Student: The surface this binder covers is a patch of beta-strands plus the loop that joins two of them, mostly greasy but dotted with charged side chains. It belongs to a cystatin domain-containing protein from Clupeoidei, the herring group, and the binder is a 65-residue bundle of three helices.
Target sequence: MAKFWGALFIYLTSALFTSYGAQVDQGLADKAANFAMSVYNHNSKEEFLYKLLSFDFKKIQVIAGTEYIINAKIELTNCQKSNYDEPEECSSSNTRNNLKRQQCHFVVVVLAGERKGLLQSICREHH
Starting binder sequence: DDPEERKEFMRLAKEIIRLARKVEKGDDDAFDKYVAAATELYRRFPDVNAEALRTLRKAIEKLLQ

Here is the predicted structure of the unmutated complex.
Amino acid sequence: MAKFWGALFIYLTSALFTSYGAQVDQGLADKAANFAMSVYNHNSKEEFLYKLLSFDFKKIQVIAGTEYIINAKIELTNCQKSNYDEPEECSSSNTRNNLKRQQCHFVVVVLAGERKGLLQSICREHH
Amino acid sequence: DDPEERKEFMRLAKEIIRLARKVEKGDDDAFDKYVAAATELYRRFPDVNAEALRTLRKAIEKLLQ
């Protein structure tokens, strides 16, 4: 484990020396999280959309741009994927005890030109 | 520490750096390749982000001394 960090350190130090002035910006983090949700919903086998309940984030400057490391809570809604509605506008899928929530870890890379890529998507079922 | 895992990590890390430099220069085709390579790195080594943040913090602290 410690020997991985020599290689990772070289990768990260090259990123540090090429990056400047990225601001901590909740608006940019919101966009990154919503991008991750759009990709997650596109790839999901559920008939209905998940919505983002809350998240926290950290950011890292890399050579290609900025990485947002996001830990999110998401919940299944009553909106169908076929409509591609905005999930934030949707209600929870269940009025009983059948809420479907997940805790997700997303990594999103964002270029200066605002192109985005989802690098990691790991979700675990919650209550 | 597994030598094959370290070798694979280094291969992916080098490819990611090469592609990232092309992306920095505006090579649009390199972005999709960069995302694919970085996705594979995170798939193989899912804890890399938490350890990367700690390493980055320590490096910044040394630079600020």
């Amino acid at each position: 484990m410690a020997k991985f960090w020599g290689a990772l350190f070289i990768y990260l130090t090259s990123a540090l020396f090429t990056s400047y002035g990225a601001q901590v910006d909740q608006g940019l983090a919101d966009k990154a999280a919503n991008f991750a949700m759009s990709v997650y919903n596109h790839n999901s086998k559920e008939e209905f959309l998940y919505k983002l309940l809350s998240f926290d984030f950290k950011k890292i400057q890399v050579i290609a741009g900025t990485e947002y490391i996001i830990n999110a809570k998401i919940e299944l809604t009553n909106c169908q994927k076929s409509n591609y509605d905005e999930p934030e506008e949707c209600s929870s899928s269940n009025t009983r005890n059948n809420l479907k929530r997940q805790q997700c870890h997303f990594v999103v890379v964002v270029l200066a030109g605002e192109r985005k890529g989802l690098l990691q998507s790991i979700c675990r079922e919650h209550h | 520490d597994d030598p094959e895992e370290r070798k694979e990590f280094m291969r992916l890390a080098k490819e990611i750096i090469r592609l990232a430099r092309k992306v920095e220069k505006g090579d649009d085709d390199a972005f999709d390749k960069y995302v694919a390579a970085a996705t594979e790195l995170y798939r193989r080594f899912p804890d890399v982000n938490a350890e990367a943040l700690r390493t980055l913090r320590k490096a910044i602290e040394k630079l600020l001394q």
Where do the two chains meet?

Tutor: The binder's helix 2 lies along target strand residues Val107, Val109, Leu111 and Leu119, with Arg115 and Lys116 at the edge. Helix 1 reaches the loop at Ile63 and Ala64, and helix 3 leans on Lys58, Ile60 and Ile69. Helices 1 and 3 also touch the target's N-terminal stretch, around Phe4 to Leu16. Keep in mind that a structure prediction model supplies both the shapes and the effects on binding; they are plausible estimates, and nobody has measured them.

Student: The first round makes three mutations together: Met10 to Gly in helix 1, and Tyr34 to Lys and Tyr42 to Val in helix 2. Met10 touches target Ala7. Tyr34 packs against Ala64 and Val109, while Tyr42 hydrogen-bonds to Glu67 and covers Val107, Leu119 and Gln120. What happens?

Tutor: The trio is predicted to be severely damaging, so the parent sequence stays as it is. The model no longer settles on a trustworthy arrangement, so there are no new contacts to read. All three mutations remove bulk or greasy surface, which probably hurts on a greasy patch, but the blame can't be divided among them.

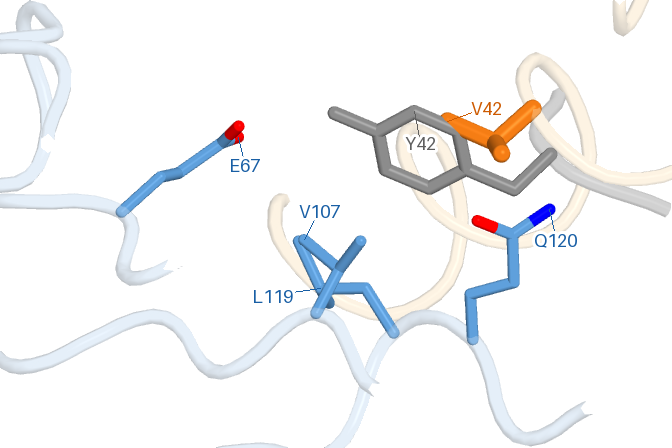
Close-up of Tyr42 to Val, laid onto the earlier design's pose, with the old side chain in gray, the new one in orange and target residues Glu67, Val107, Leu119 and Gln120 in blue. In every panel, a dashed line is a polar contact in that particular model; the text goes by what most predictions agree on, which may be fewer bonds.

Student: Next is Phe9 to Leu in helix 1. Phe9 packs on Phe4, Ala7 and Leu8 in the target's N-terminal stretch. Does a smaller greasy residue do as well?

Tutor: Computed binding is essentially unchanged, and the parent sequence is kept. Leu9 holds no steady contact with the target, and the whole pose shifts, with Asn49 and Leu53 of the binder also losing contacts. Perhaps Phe9's grip on that stretch contributes little, though the shift blurs the comparison.

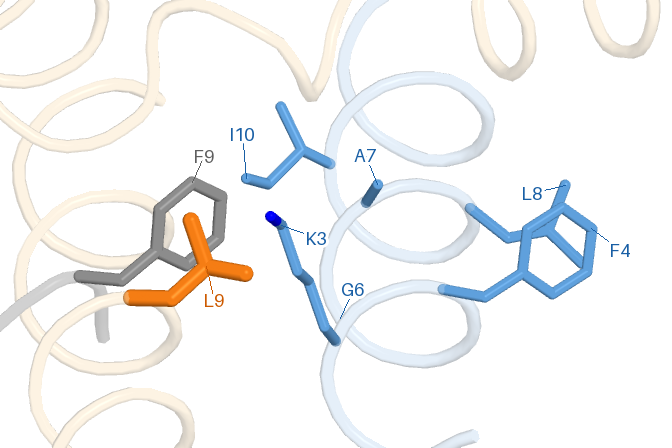
Close-up of Phe9 to Leu, with target residues Lys3, Phe4, Gly6, Ala7, Leu8 and Ile10 drawn.

Student: Now three at once again: Val48 to Ile in the loop before helix 3, and Ala50 to Pro and Arg54 to Asn within that helix. Val48 touches target Leu8; the other two have no steady contact. How does the set fare?

Tutor: It is superior by the score and becomes the new parent sequence. Pro50 now packs on target Ile69. Asn54 packs on Ile60, and its side chain hydrogen-bonds to the backbone of Gln61. Ile48 touches nothing steadily. The pose moves too: binder Glu51 gains Ile60, Arg57 forms a salt bridge with Glu67, and several helix 1 contacts disappear. The new helix 3 contacts may explain the gain, but this round can't say which mutation earns it.

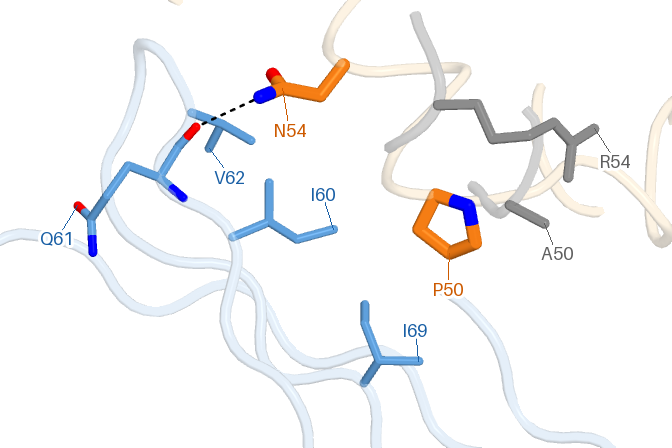
Close-up of Arg54 to Asn and Ala50 to Pro, with the old binder laid onto the new pose and target residues Ile60, Gln61, Val62 and Ile69 drawn.

Student: The following round combines Val23 to Gln in helix 1 with Asp32 to Glu and Tyr42 to Lys in helix 2. Val23 packs on Ala64 and Leu111, Asp32 has a salt bridge with target Arg115, and Tyr42 still bonds to Glu67 and covers Val107, Leu119 and Gln120. Is the trade a good one?

Tutor: No, the combination ranks worse, and the parent sequence stands. Lys42 does gain a salt bridge with target Glu67, but it no longer packs on Leu119. Gln23 keeps only Leu111, and Glu32 loses Arg115. The backbone bond from binder Pro46 to Gln120 goes as well. One new charge pair apparently doesn't repay these losses, though the mutations can't be judged singly.

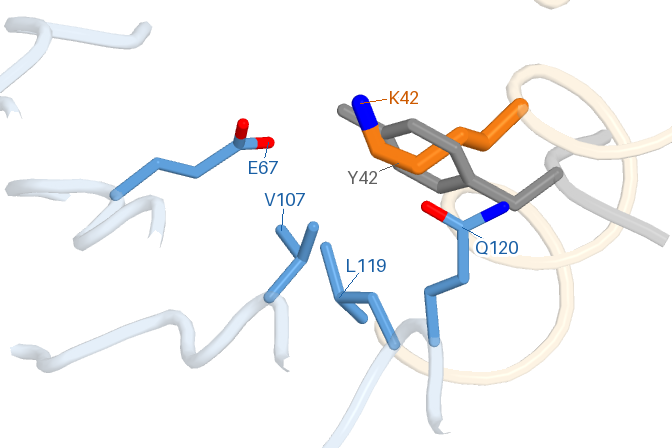
Close-up of Tyr42 to Lys, with target residues Glu67, Val107, Leu119 and Gln120 drawn.

Student: Thr39, in helix 2, only grazes target Leu118 and Leu119. What does Thr39 to Trp do?

Tutor: It is inferior by the score, so the parent sequence doesn't change. Trp39 packs on Leu118, Leu119, Gln120 and Ser121, far more than Thr39 ever touched, while binder Tyr42 loses Val107. A possible reason is that so large a side chain crowds its neighbors, so extra contact alone is no guarantee.

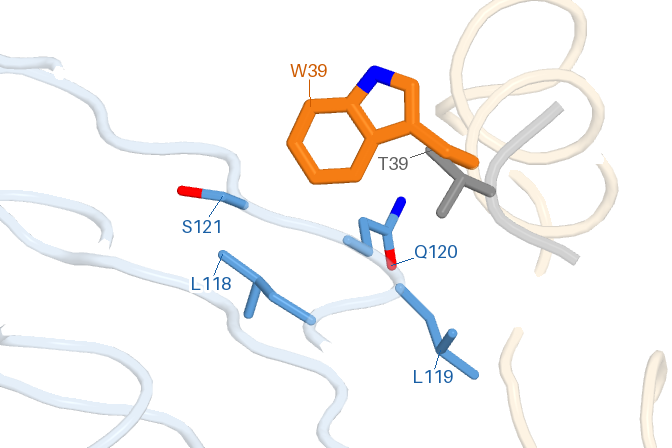
Close-up of Thr39 to Trp, with target residues Leu118, Leu119, Gln120 and Ser121 drawn.

Student: Back to helix 3, with Asn54 to Lys. Asn54 packs on Ile60 and its side chain bonds to the backbone of Gln61. Can lysine replace it?

Tutor: Not well: computed binding goes down, and Asn54 remains. Lys54 still packs on Ile60 but drops the hydrogen bond to Gln61. Losing that bond is the likeliest cause, and it suggests that asparagine is useful here.

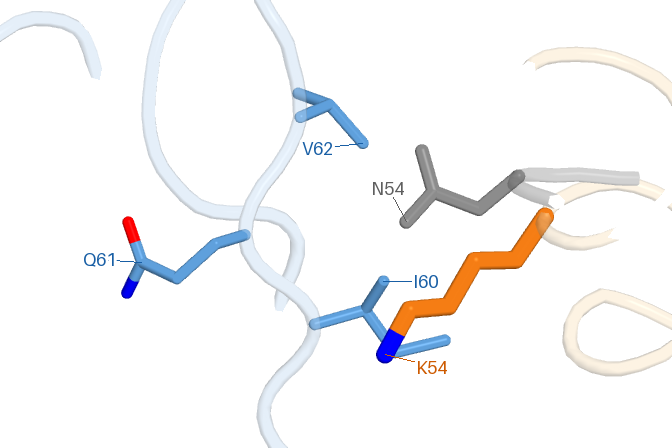
Close-up of Asn54 to Lys, with target residues Ile60, Gln61 and Val62 drawn.

Student: Position 39 comes up again, this time as Thr39 to Gln. The threonine still only brushes Leu118 and Leu119. Does a mid-sized polar residue change anything?

Tutor: Yes, it is predicted to be advantageous, and Gln39 joins the parent sequence. Its side chain hydrogen-bonds to the backbone of target Leu118 and packs on Leu119. Glutamine is long enough to reach and polar enough to bond, without tryptophan's bulk, which probably accounts for the gain.

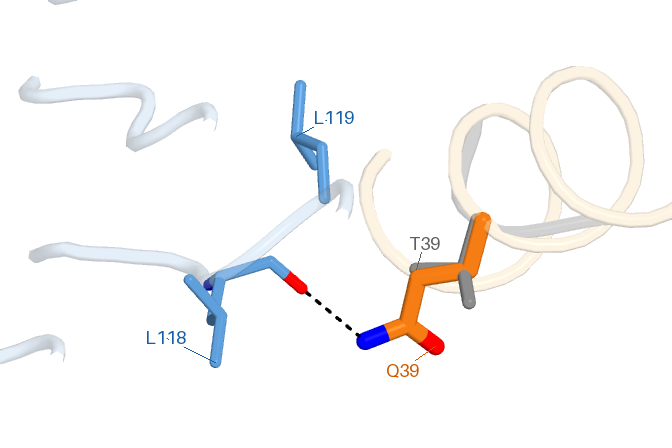
Close-up of Thr39 to Gln, with the old binder laid onto the new pose and target residues Leu118 and Leu119 drawn.

Student: The binder has a Lys58 of its own, in helix 3, that just grazes target Gln61. What about Lys58 to Gln?

Tutor: It is predicted to be tolerated, with no real change, and the parent sequence carries on. Gln58 has no steady contact with the target. The lysine was hardly involved, so little seems to be lost.

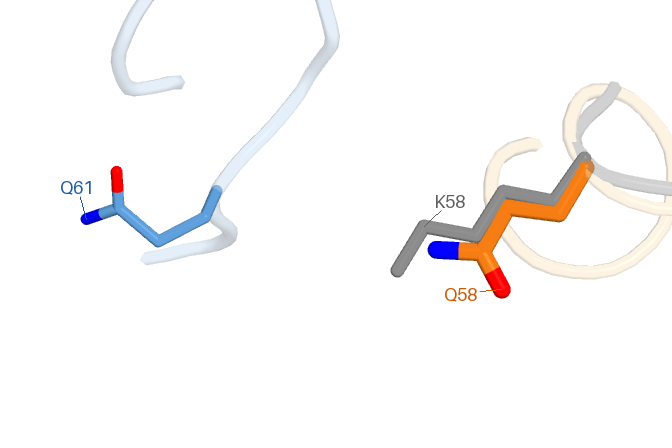
Close-up of Lys58 to Gln in the binder, with target residue Gln61 drawn.

Student: Its neighbor Arg57 has a salt bridge with target Glu67. How does Arg57 to Lys rank?

Tutor: Far better, and Lys57 enters the parent sequence. Oddly, the contacts don't explain it: Lys57 keeps the positive charge but only grazes Glu67, where arginine had a full salt bridge. The prediction favors lysine for reasons the interface doesn't show.

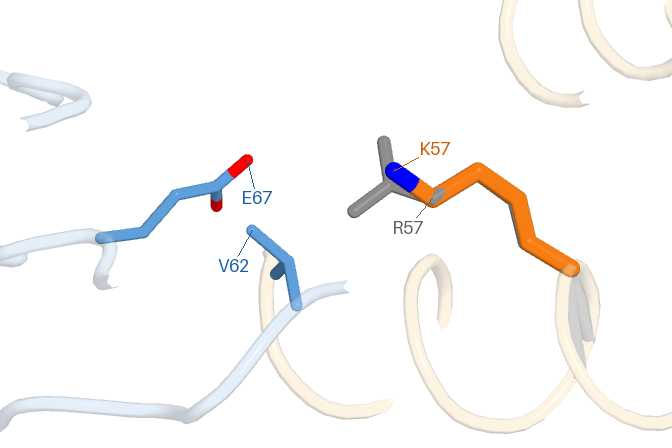
Close-up of Arg57 to Lys, with target residues Val62 and Glu67 drawn.

Student: Leu53, also in helix 3, has no steady target contact in the current pose. Is Leu53 to Ile harmless, then?

Tutor: Surprisingly, it ranks far worse, and Leu53 stays. Ile53 doesn't touch the target either. Elsewhere, Tyr42 and Lys57 of the binder both gain bonds to target Glu67, while Pro46 loses its backbone bond to Gln120. That loss may matter, but the contacts give no full explanation for so large a drop.

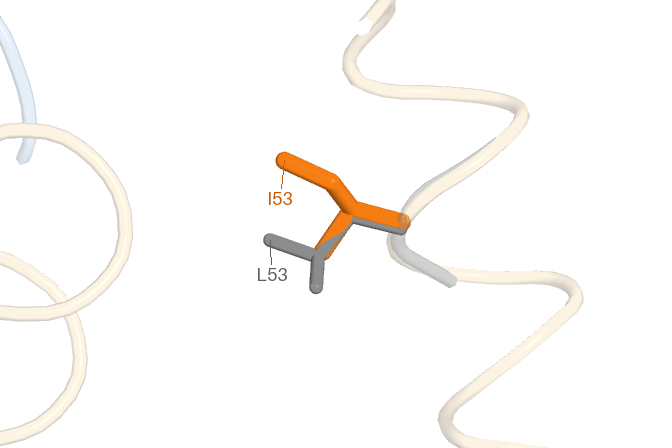
Close-up of Leu53 to Ile, with no target residue close enough to be drawn.

Student: In helix 1, Glu24 packs on target Ile63. What does Glu24 to Ala do?

Tutor: Computed binding holds steady, so the parent sequence is retained. Ala24 merely brushes Ile63. Glutamate's contact with that greasy residue seems to be worth little.

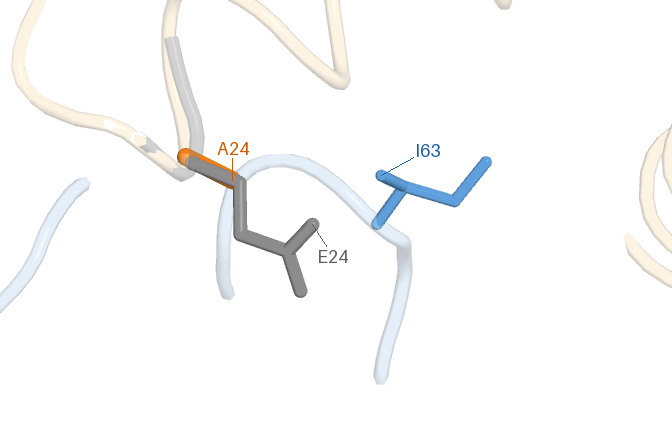
Close-up of Glu24 to Ala, with target residue Ile63 drawn.

Student: Val35, in the middle of helix 2, packs on Gly117 and Leu119. Would the slightly larger side chain of Val35 to Ile help?

Tutor: It ranks level with the parent sequence, which is kept. Ile35 holds Leu119 but lets go of Gly117. Binder Ile17 gains Ile63, while Asp28 loses its backbone bond to Arg115 and Phe31 loses Val109 and Lys116. Both residues are greasy, which probably lets the swap pass.

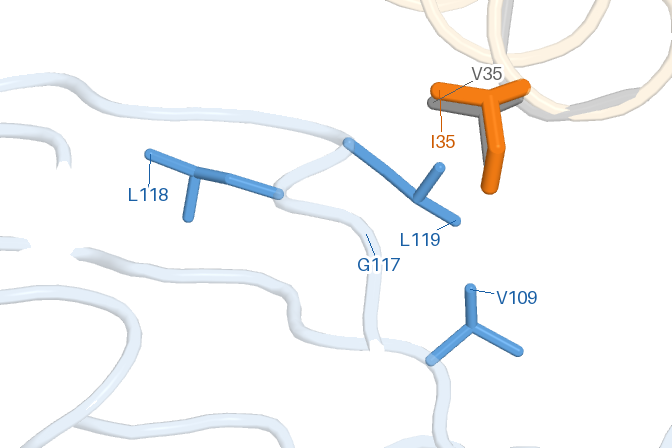
Close-up of Val35 to Ile, with target residues Val109, Gly117, Leu118 and Leu119 drawn.

Student: Near the end of helix 3, Glu61 grazes target Ile63. Does Glu61 to Tyr improve on that?

Tutor: There is no meaningful difference by the score, and Glu61 remains. Tyr61 does pack on Ile63, and the side chain of binder Lys58 gains a bond to the backbone of Gln61. The added contacts simply don't register as a benefit.

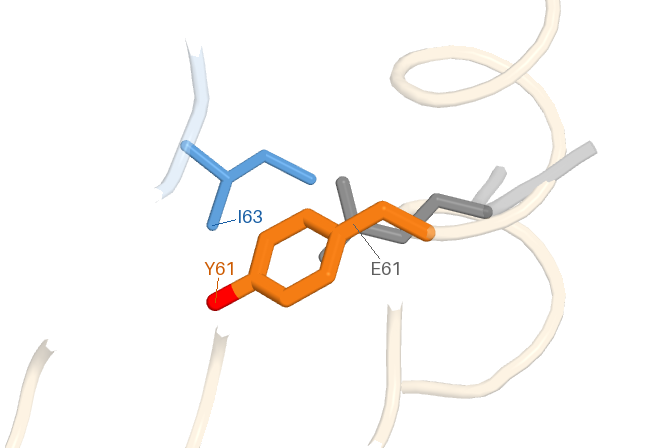
Close-up of Glu61 to Tyr, with target residue Ile63 drawn.

Student: Position 35 returns as Val35 to His. Valine is still on Gly117 and Leu119. Can a polar ring work there?

Tutor: This one is predicted to be damaging, and valine stays. His35 keeps Gly117 and its side chain bonds to the backbone of Leu118, but the packing on Leu119 is gone. Arg115 also changes partner, from binder Asp32 to Asp28. Since isoleucine keeps Leu119 and is tolerated, the spot probably prefers a greasy side chain.

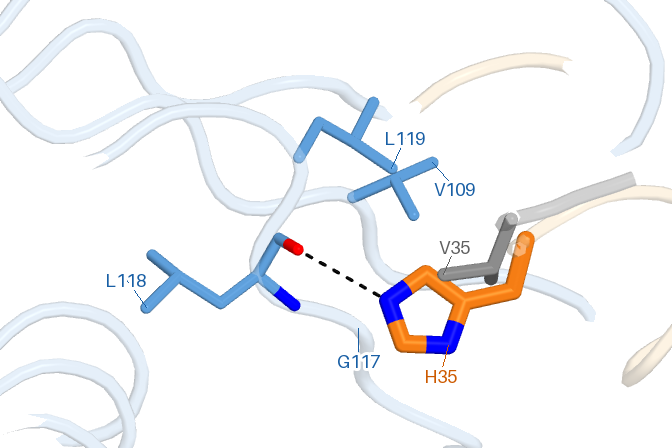
Close-up of Val35 to His, with target residues Val109, Gly117, Leu118 and Leu119 drawn.

Student: Arg21, in helix 1, packs on target Ile63, much as Glu24 does. What follows from Arg21 to Glu?

Tutor: Computed binding falls sharply, so Arg21 is kept. Glu21 only brushes Ile63. Because Glu24 to Ala weakens a contact with the same residue at no cost, the reversed charge may matter more here than the lost packing, but that is a guess.

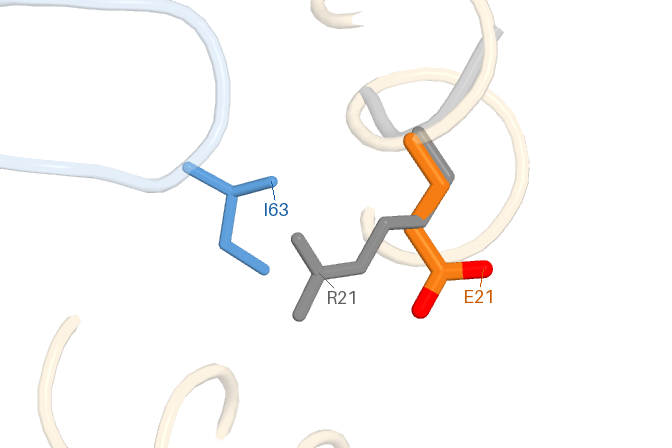
Close-up of Arg21 to Glu, with the old binder laid onto the new pose and target residue Ile63 drawn.

Student: And Pro46 to Thr, in the loop between helices 2 and 3? Pro46 bonds through its backbone to target Gln120.

Tutor: It ranks far worse, and the parent sequence keeps its proline. Thr46 only grazes Gln120 and Ile122, without the backbone bond. Asn54 also loses its bond to Gln61, while Tyr42 and Lys57 gain bonds to Glu67. Losing the anchors at Gln120 and Gln61 is a plausible reason.

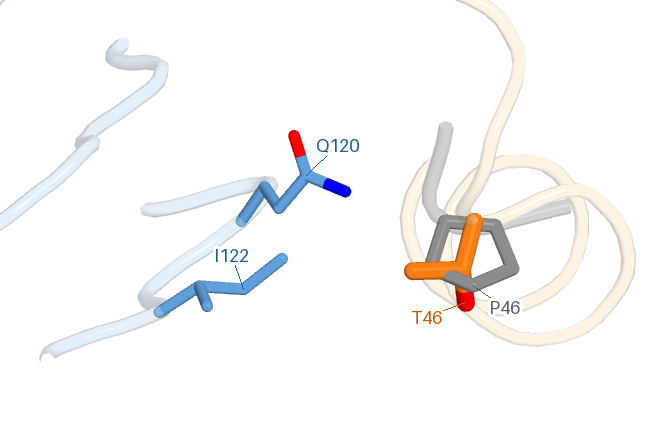
Close-up of Pro46 to Thr, with target residues Gln120 and Ile122 drawn.

Student: So which sequence ends up best?

Tutor: The parent sequence as it now stands, predicted to be far better than the start. It carries Thr39 to Gln, Val48 to Ile, Ala50 to Pro, Arg54 to Asn and Arg57 to Lys.
Best binder sequence: DDPEERKEFMRLAKEIIRLARKVEKGDDDAFDKYVAAAQELYRRFPDINPEALNTLKKAIEKLLQ

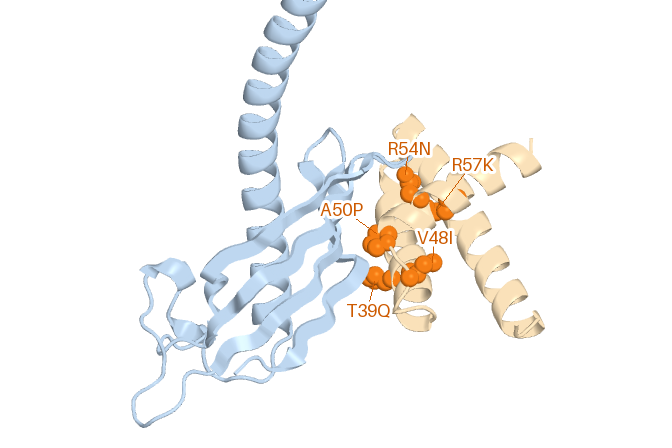
The whole final complex, with the target in pale blue, the binder in pale orange and the side chains that differ from the start as orange spheres.

Student: What does this target want from a binder, then?

Tutor: The predictions favor a greasy helix 2 against the strands: Phe31, Tyr34, Val35, Ala38 and Tyr42 cover Val109, Leu119 and their neighbors. Only position 35 is tested alone, where valine or isoleucine serves and histidine doesn't. Replacing Tyr34 or Tyr42 goes badly, but always alongside other mutations. At the edge, Asp32 pairs with target Arg115, and its change to glutamate is likewise seen only in company.

Between these areas, the target's exposed backbone favors polar side chains of the right size: glutamine at 39, not tryptophan, and asparagine at 54, not lysine. Pro46 is best left alone, as is Arg21, where a negative charge is predicted to be costly. Leu53 and Lys57 also look worth keeping, though the contacts don't say why. Binder positions 24, 58 and 61 tolerate the changes tried. Above all, more contact isn't reliably better: Trp39 and Tyr61 both add it, and neither improves the prediction.